A nanobody against a helical face of UPF0147 protein MsAm2_02490

How does a binder cover an exposed tryptophan and its greasy neighbours while satisfying the polar groups around them? That was the problem posed by a largely helical site on the UPF0147 protein MsAm2_02490, from Methanosarcinaceae archaeon Am2. All structures and binding effects here came from computation, and none was measured.

Target sequence, possibly one domain of the protein: MATDEYNETIAQCVMELDMIANDTSVPRNIRRSVTEIISILQNDNQELFLRATSGLSILSDVSSDPNLPMHTGTLIWSILGKLETIPPEV

Starting nanobody: QVQLVESGGGLVQAGGSLRLSCAASGRTFSRYGFAWFRQAPGKEREFVAAVTRLGIALYADSVKGRFTISRDNAKNTVFLQMNSLKPEDTAVYYCAALAEGGDPYNSELPEYWGQGTQVTVSS

Here is the predicted structure of the unmutated complex.
């Protein structure tokens, strides 16, 4: 698979994360964590796999938050699925 | 083609624990996410928990903090550890393999289902 396909995957994840970050019905701690994930995924100084796994680590904490709204859980599941497709050493 | 067989259900007193297992057979267990759903008599099948291919979990509000979903890719098995059980947890529990990109909360989307295991929590 081409690196451009994985860059598109990252871009799609960022779009979905941005929706969460701007949803005022989502608790502030979750929106803050999501904003951090966006920063990690957009760090062009790191390879795609490292960005994806770093983002997944924070997103795992978000997914277990007791205050996570169900509509946000659906988006988080989608983002998890996309990030998990990014392979090591692209 | 994934075949799923649940086990570990039974009768337990309120406050007790059970561990459900879902043995998967067929091609490439590691390519699927998995979920547990449950269905009480007269009610619709409802989401309990899901786990991604890499082991990240998502829970229904009613079970957060009490249930833990996990997977062991070496054993092709998905687990549901159920602690602090309540009578309202009484249901048939189903293991399901999730379609790529599908909404885990939607009981109509999973590609493959087990036959279920009964959990009964007495008060």
């Amino acid at each position: 698979m081409a690196t451009d396909e994985y860059n598109e995957t990252i871009a799609q994840c960022v779009m979905e994360l941005d929706m969460i970050a701007n949803d005022t019905s989502v608790p502030r701690n979750i929106r803050r964590s999501v904003t951090e994930i966006i920063s990690i995924l957009q760090n062009d100084n790191q390879e795609l796999f490292l960005r994806a796994t770093s983002g997944l680590s924070i997103l795992s904490d978000v997914s277990s938050d007791p205050n996570l709204p169900m509509h946000t859980g659906t988006l988080i599941w989608s983002i998890l699925g996309k990030l998990e497709t990014i392979p090591p050493e692209v | 083609q994934v075949q799923l067989v649940e086990s570990g259900g039974g009768l337990v007193q309120a406050g007790g624990s059970l561990r459900l297992s879902c043995a998967a057979s067929g091609r490439t267990f590691s390519r699927y996410g998995f979920a547990w759903f449950r269905q009480a008599p007269g009610k619709e099948r409802e989401f309990v928990a899901a786990v991604t291919r890499l082991g990240i979990a998502l829970y229904a509000d009613s079970v957060k903090g009490r249930f833990t979903i996990s997977r062991d890719n070496a054993k092709n098995t998905v687990f549901l550890q159920m602690n602090s059980l309540k009578p309202e947890d009484t249901a048939v529990y189903y293991c399901a393999a999730l379609a790529e990109g599908g909404d885990p909360y939607n009981s109509e989307l999973p590609e493959y289902w087990g036959q279920g295991t009964q959990v009964t929590v007495s008060s």

Residues are numbered sequentially along each chain, not by an antibody scheme. At the start, the nanobody's A50, T52 and L58 in CDR2 and L98 and P104 in CDR3 surrounded target W77. CDR2 also made hydrogen bonds to target E84 and S63, and framework K64 made one to the backbone of target D65. Every edit was made in the nanobody, and each design was compared with the reference, the best design up to that point.

1. G102N+Y105Q was predicted to bind worse than the start. In CDR3, G102 had grazed target W77, while Y105 had lain against target M70 and G73. Glycine leaves a flat patch on a helix that suits an aromatic ring, so losing the tyrosine may have hurt. However, the design could not be placed reliably, and the edits could not be separated.

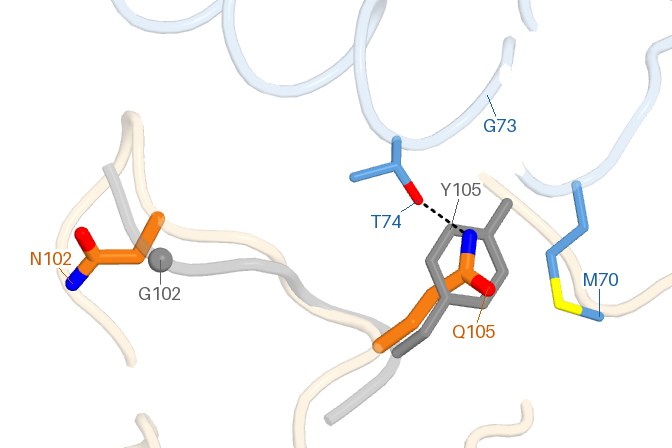
G102N+Y105Q near target M70, G73 and T74, with old side chains gray, new ones orange and target residues blue. The close-ups each come from a single predicted structure, whose polar contacts are dashed; the text goes by what most predictions agree on, which may be fewer bonds.

2. With A50W+R53H, computed binding went down. In CDR2, A50 had touched target W77, and the backbone of R53 had hydrogen-bonded to target E84. The new arrangement was uncertain. A tryptophan may have been too large for the alanine's space, though the histidine could also have contributed.

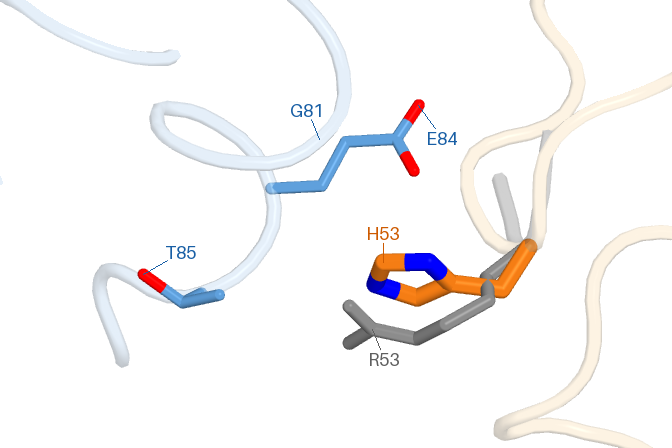
R53H near target G81, E84 and T85, with the variant laid onto the earlier design's pose.

3. T52S was predicted to bind better and became the reference. The CDR2 threonine had touched target W77, L80 and E84 and hydrogen-bonded to E84. Serine kept that bond and the W77 contact but shed the other packing, while the nanobody's K64 gained contact with target P66. Perhaps removing a methyl group let the nanobody settle differently while preserving the hydroxyl.

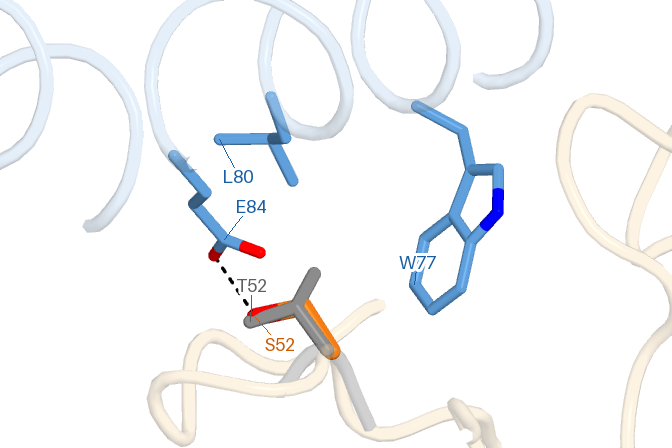
T52S with target W77, L80 and E84.

4. I56L sent computed binding sharply down. The CDR2 isoleucine had nestled against the target's L56, S60 and L80, and no dependable pose emerged with leucine. The two side chains have the same atoms but branch at different carbons, which suggested that this patch selected for shape as well as hydrophobicity.

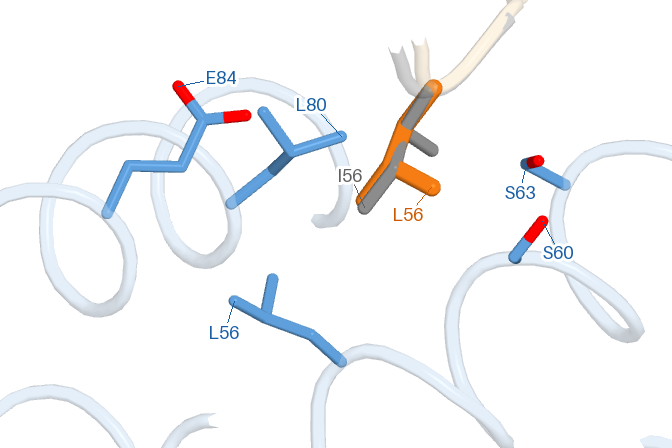
The nanobody's I56L edit with the target's L56, S60, S63, L80 and E84.

5. S52K+R53L+A57P, all in CDR2, was predicted to bind much worse. S52 had touched target W77 and bonded to E84, R53 now only skimmed target G81, E84 and T85, and the backbone of A57 had bonded to target S63. Lysine could have crowded the serine's place, and proline restricts the backbone and lacks an amide hydrogen. With the pose unresolved, neither explanation was established.

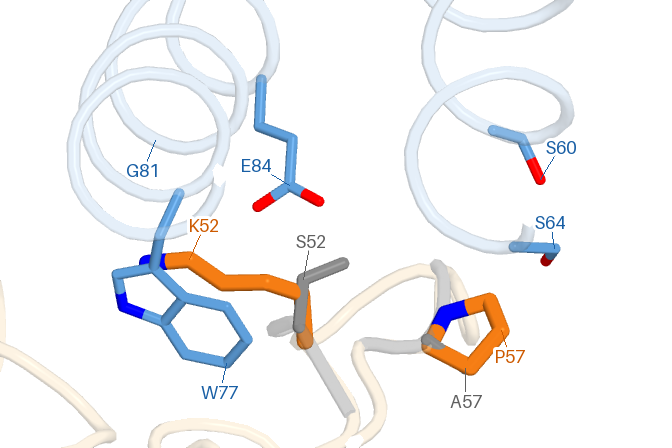
S52K and A57P with target S60, S64, W77, G81 and E84.

6. R53K left computed binding about the same, so the reference stayed. The arginine's marginal contacts gave way to a hydrogen bond from the lysine's backbone to target E84. Since that bond used no side-chain atoms, arginine itself seemed to offer nothing special here.

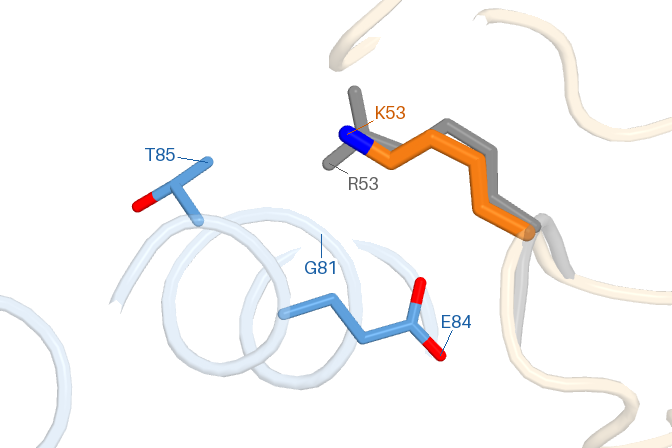
R53K beside target G81, E84 and T85.

7. For Y105V, computed binding fell steeply. The tyrosine had covered target M70 and G73, and the valine design had no trustworthy placement. This edit isolated the position. A short, branched side chain probably could not span the flat patch, just as the earlier glutamine would have been a poor substitute for a ring.

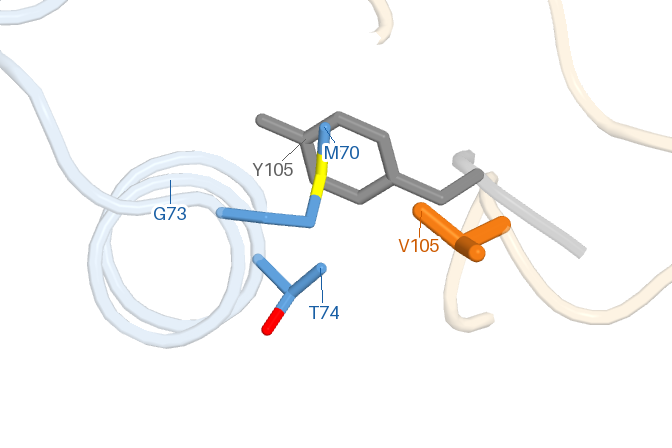
Y105V with target M70, G73 and T74.

8. R53L+G102V+D103N was predicted to bind far worse. R53 and G102 had made only glancing contacts, but D103 in CDR3 had rested against target T74 and hydrogen-bonded to it. Asparagine removes the charge and turns an acceptor into a donor, which might have disturbed that bond. The pose was unclear, and no single edit could be blamed.

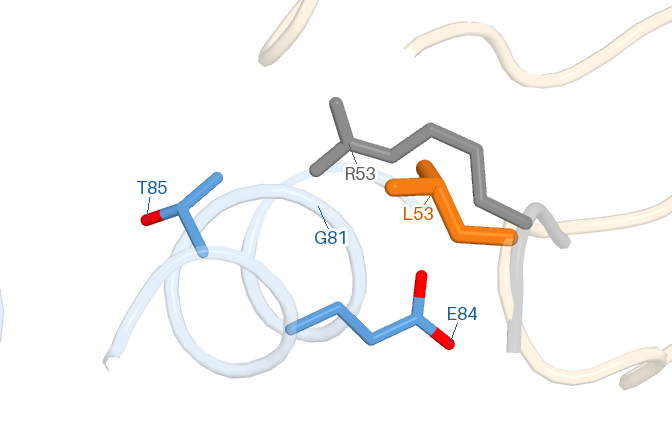
R53L near target G81, E84 and T85.

9. Computed binding dropped with A57M+Y59K, both in CDR2. A57 had bonded to target S63 through its backbone, whereas Y59 had no persistent contact with the target. The design could not be positioned with confidence, and the old contacts did not explain the loss.

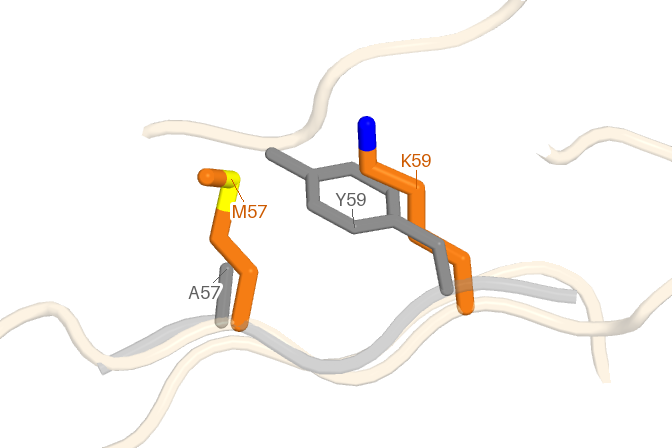
A57M+Y59K, with no target residue close enough to be drawn.

10. I56Y+Y105F was predicted to bind much worse. It put a large ring where isoleucine had fitted against the target's L56, S60 and L80, and removed the hydroxyl from the ring over target M70 and G73. No reliable pose resulted. Given the leucine result, position 56 was the likelier cause, but phenylalanine was not tested alone.

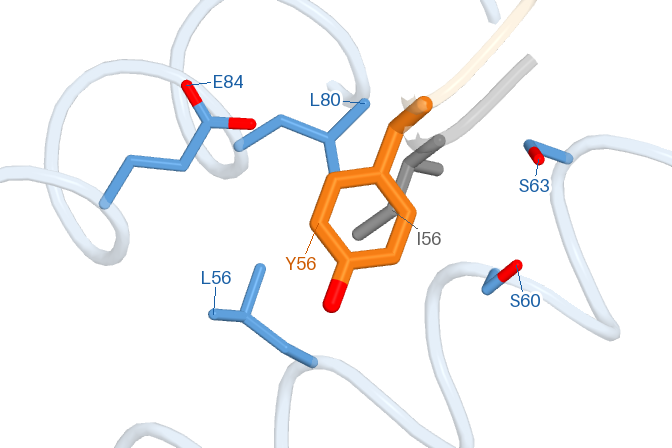
The nanobody's I56Y edit with the target's L56, S60, S63, L80 and E84.

11. With R53L+E100M, computed binding rose greatly, and this design became the reference. E100 in CDR3 had made no lasting target contact, but methionine reached target W77, L80 and G81. Where R53 had only brushed the surface, the backbone of L53 bonded to target E84, and the nanobody's S52 gained contact with target L80. A flexible nonpolar chain plausibly suited this patch better than a carboxylate near E84, although the edits shared the credit.

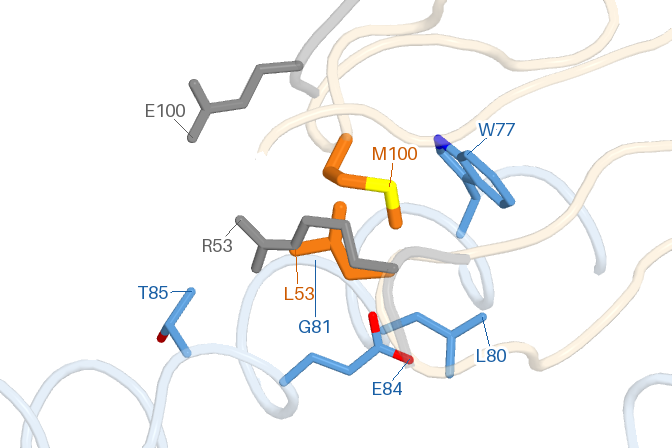
R53L+E100M with target W77, L80, G81, E84 and T85.

12. A57G+D103N was predicted to bind about as well as the reference and was not kept. Glycine preserved the backbone bond to target S63. Asparagine still touched target T74 but no longer hydrogen-bonded to it, and the nanobody's S52 lost contact with target W77. The T74 bond therefore looked dispensable here, weakening the explanation offered for design 8.

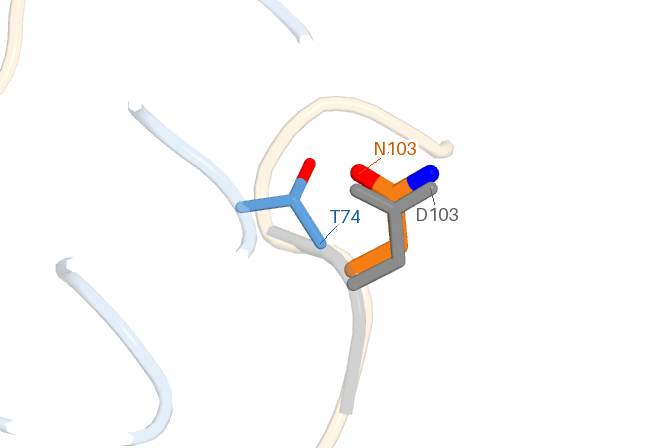
D103N beside target T74.

13. Computed binding went up with A99S+G102V+S107P, all in CDR3, making this the reference. A99 and G102 had been at the fringe of target W77. Now the backbones of S99, V102 and M100 hydrogen-bonded to it, although the nanobody's S52 lost its W77 contact. Position 107 stayed clear of the target before and after. Backbone bonds suggested a better-arranged loop, but no edit was isolated. G102V had also appeared in design 8, so its effect may have depended on its company.

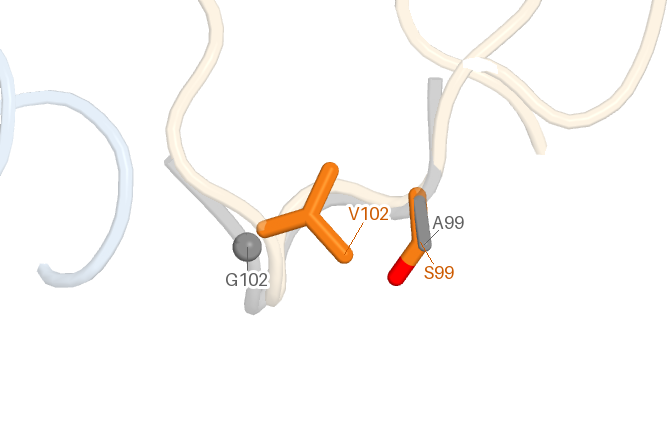
A99S and G102V, with no target residue close enough to be drawn.

14. F34V+V51Y+S52V was predicted to bind far worse. F34 in CDR1 and V51 in CDR2 had scarcely reached target W77, while S52 had touched target L80 and bonded to E84. Valine lacks the hydroxyl that both serine and threonine supplied, and the other edits may have disturbed the nanobody's own packing. The uncertain pose left both possibilities open.

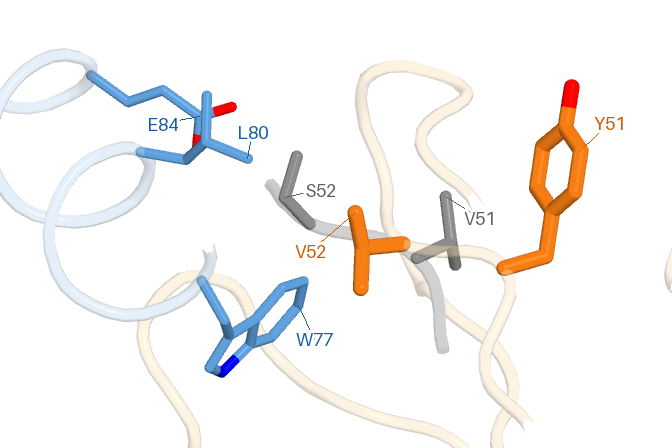
V51Y and S52V with target W77, L80 and E84.

15. V102W brought a large fall in computed binding. The valine's backbone bond to target W77 became a mere graze. The nanobody's S52 regained contact with W77, but its K64, S99 and D103 lost their hydrogen bonds to target D65, W77 and T74, respectively. Losses so widespread suggested that the bulky ring had shifted the whole nanobody.

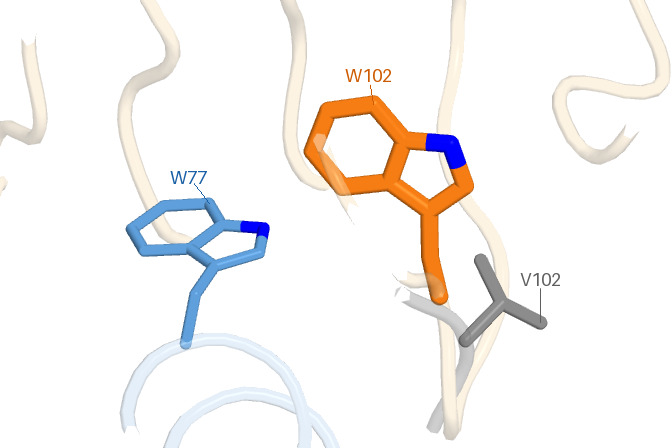
V102W beside target W77, with the old binder laid onto the new pose.

16. A50Y+M100N+P104I was predicted to bind much worse. All the replaced residues had touched target W77, and M100 had also bonded to it and covered target L80 and G81. The design had no convincing placement. Tyrosine, like the earlier tryptophan, may have overfilled position 50, asparagine offered little nonpolar surface, and losing proline could have loosened CDR3.

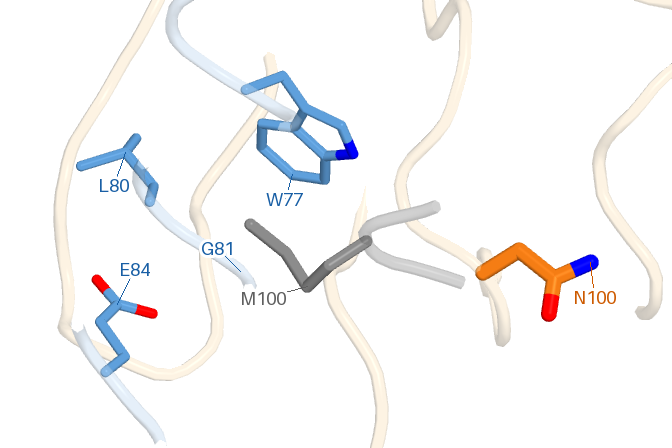
M100N near target W77, L80, G81 and E84, with the variant laid onto the earlier design's pose.

The best overall was design 13, which carried T52S+R53L+A99S+E100M+G102V+S107P. It had a confidently modelled interface and was predicted to bind far better than the start.

Final nanobody: QVQLVESGGGLVQAGGSLRLSCAASGRTFSRYGFAWFRQAPGKEREFVAAVSLLGIALYADSVKGRFTISRDNAKNTVFLQMNSLKPEDTAVYYCAALSMGVDPYNPELPEYWGQGTQVTVSS

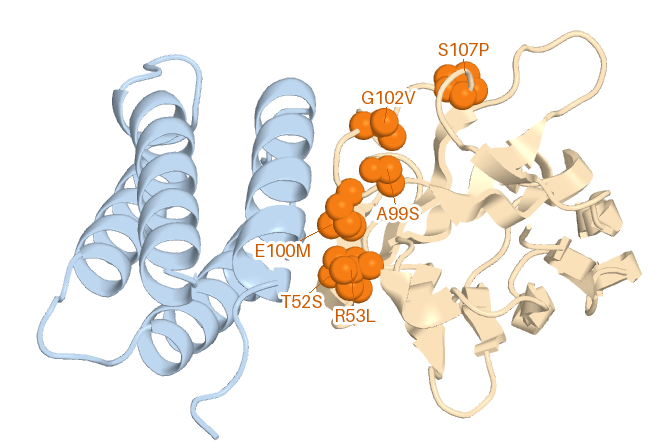
The whole final complex, with the target pale blue, the binder pale orange and side chains that differ from the start as orange spheres.

So what did this target want? The predictions favored enclosing target W77 with the nanobody's A50, L58, L98, M100 and P104, supported by CDR3 backbone hydrogen bonds, with the methionine extending over target L80 and G81. They favored a small hydroxyl side chain at nanobody position 52 facing target E84, isoleucine at 56 against the target's L56, S60 and L80, and tyrosine at 105 over target M70 and G73. Nanobody positions 53 and 57 bonded through their backbones and allowed some variation.

The clearest things to avoid, each predicted to weaken binding greatly on its own, were leucine at nanobody position 56, valine at 105 and tryptophan at 102. Combined edits also argued, less firmly, against large rings at 50, losing the hydroxyl at 52, proline at 57 and a polar side chain at 100.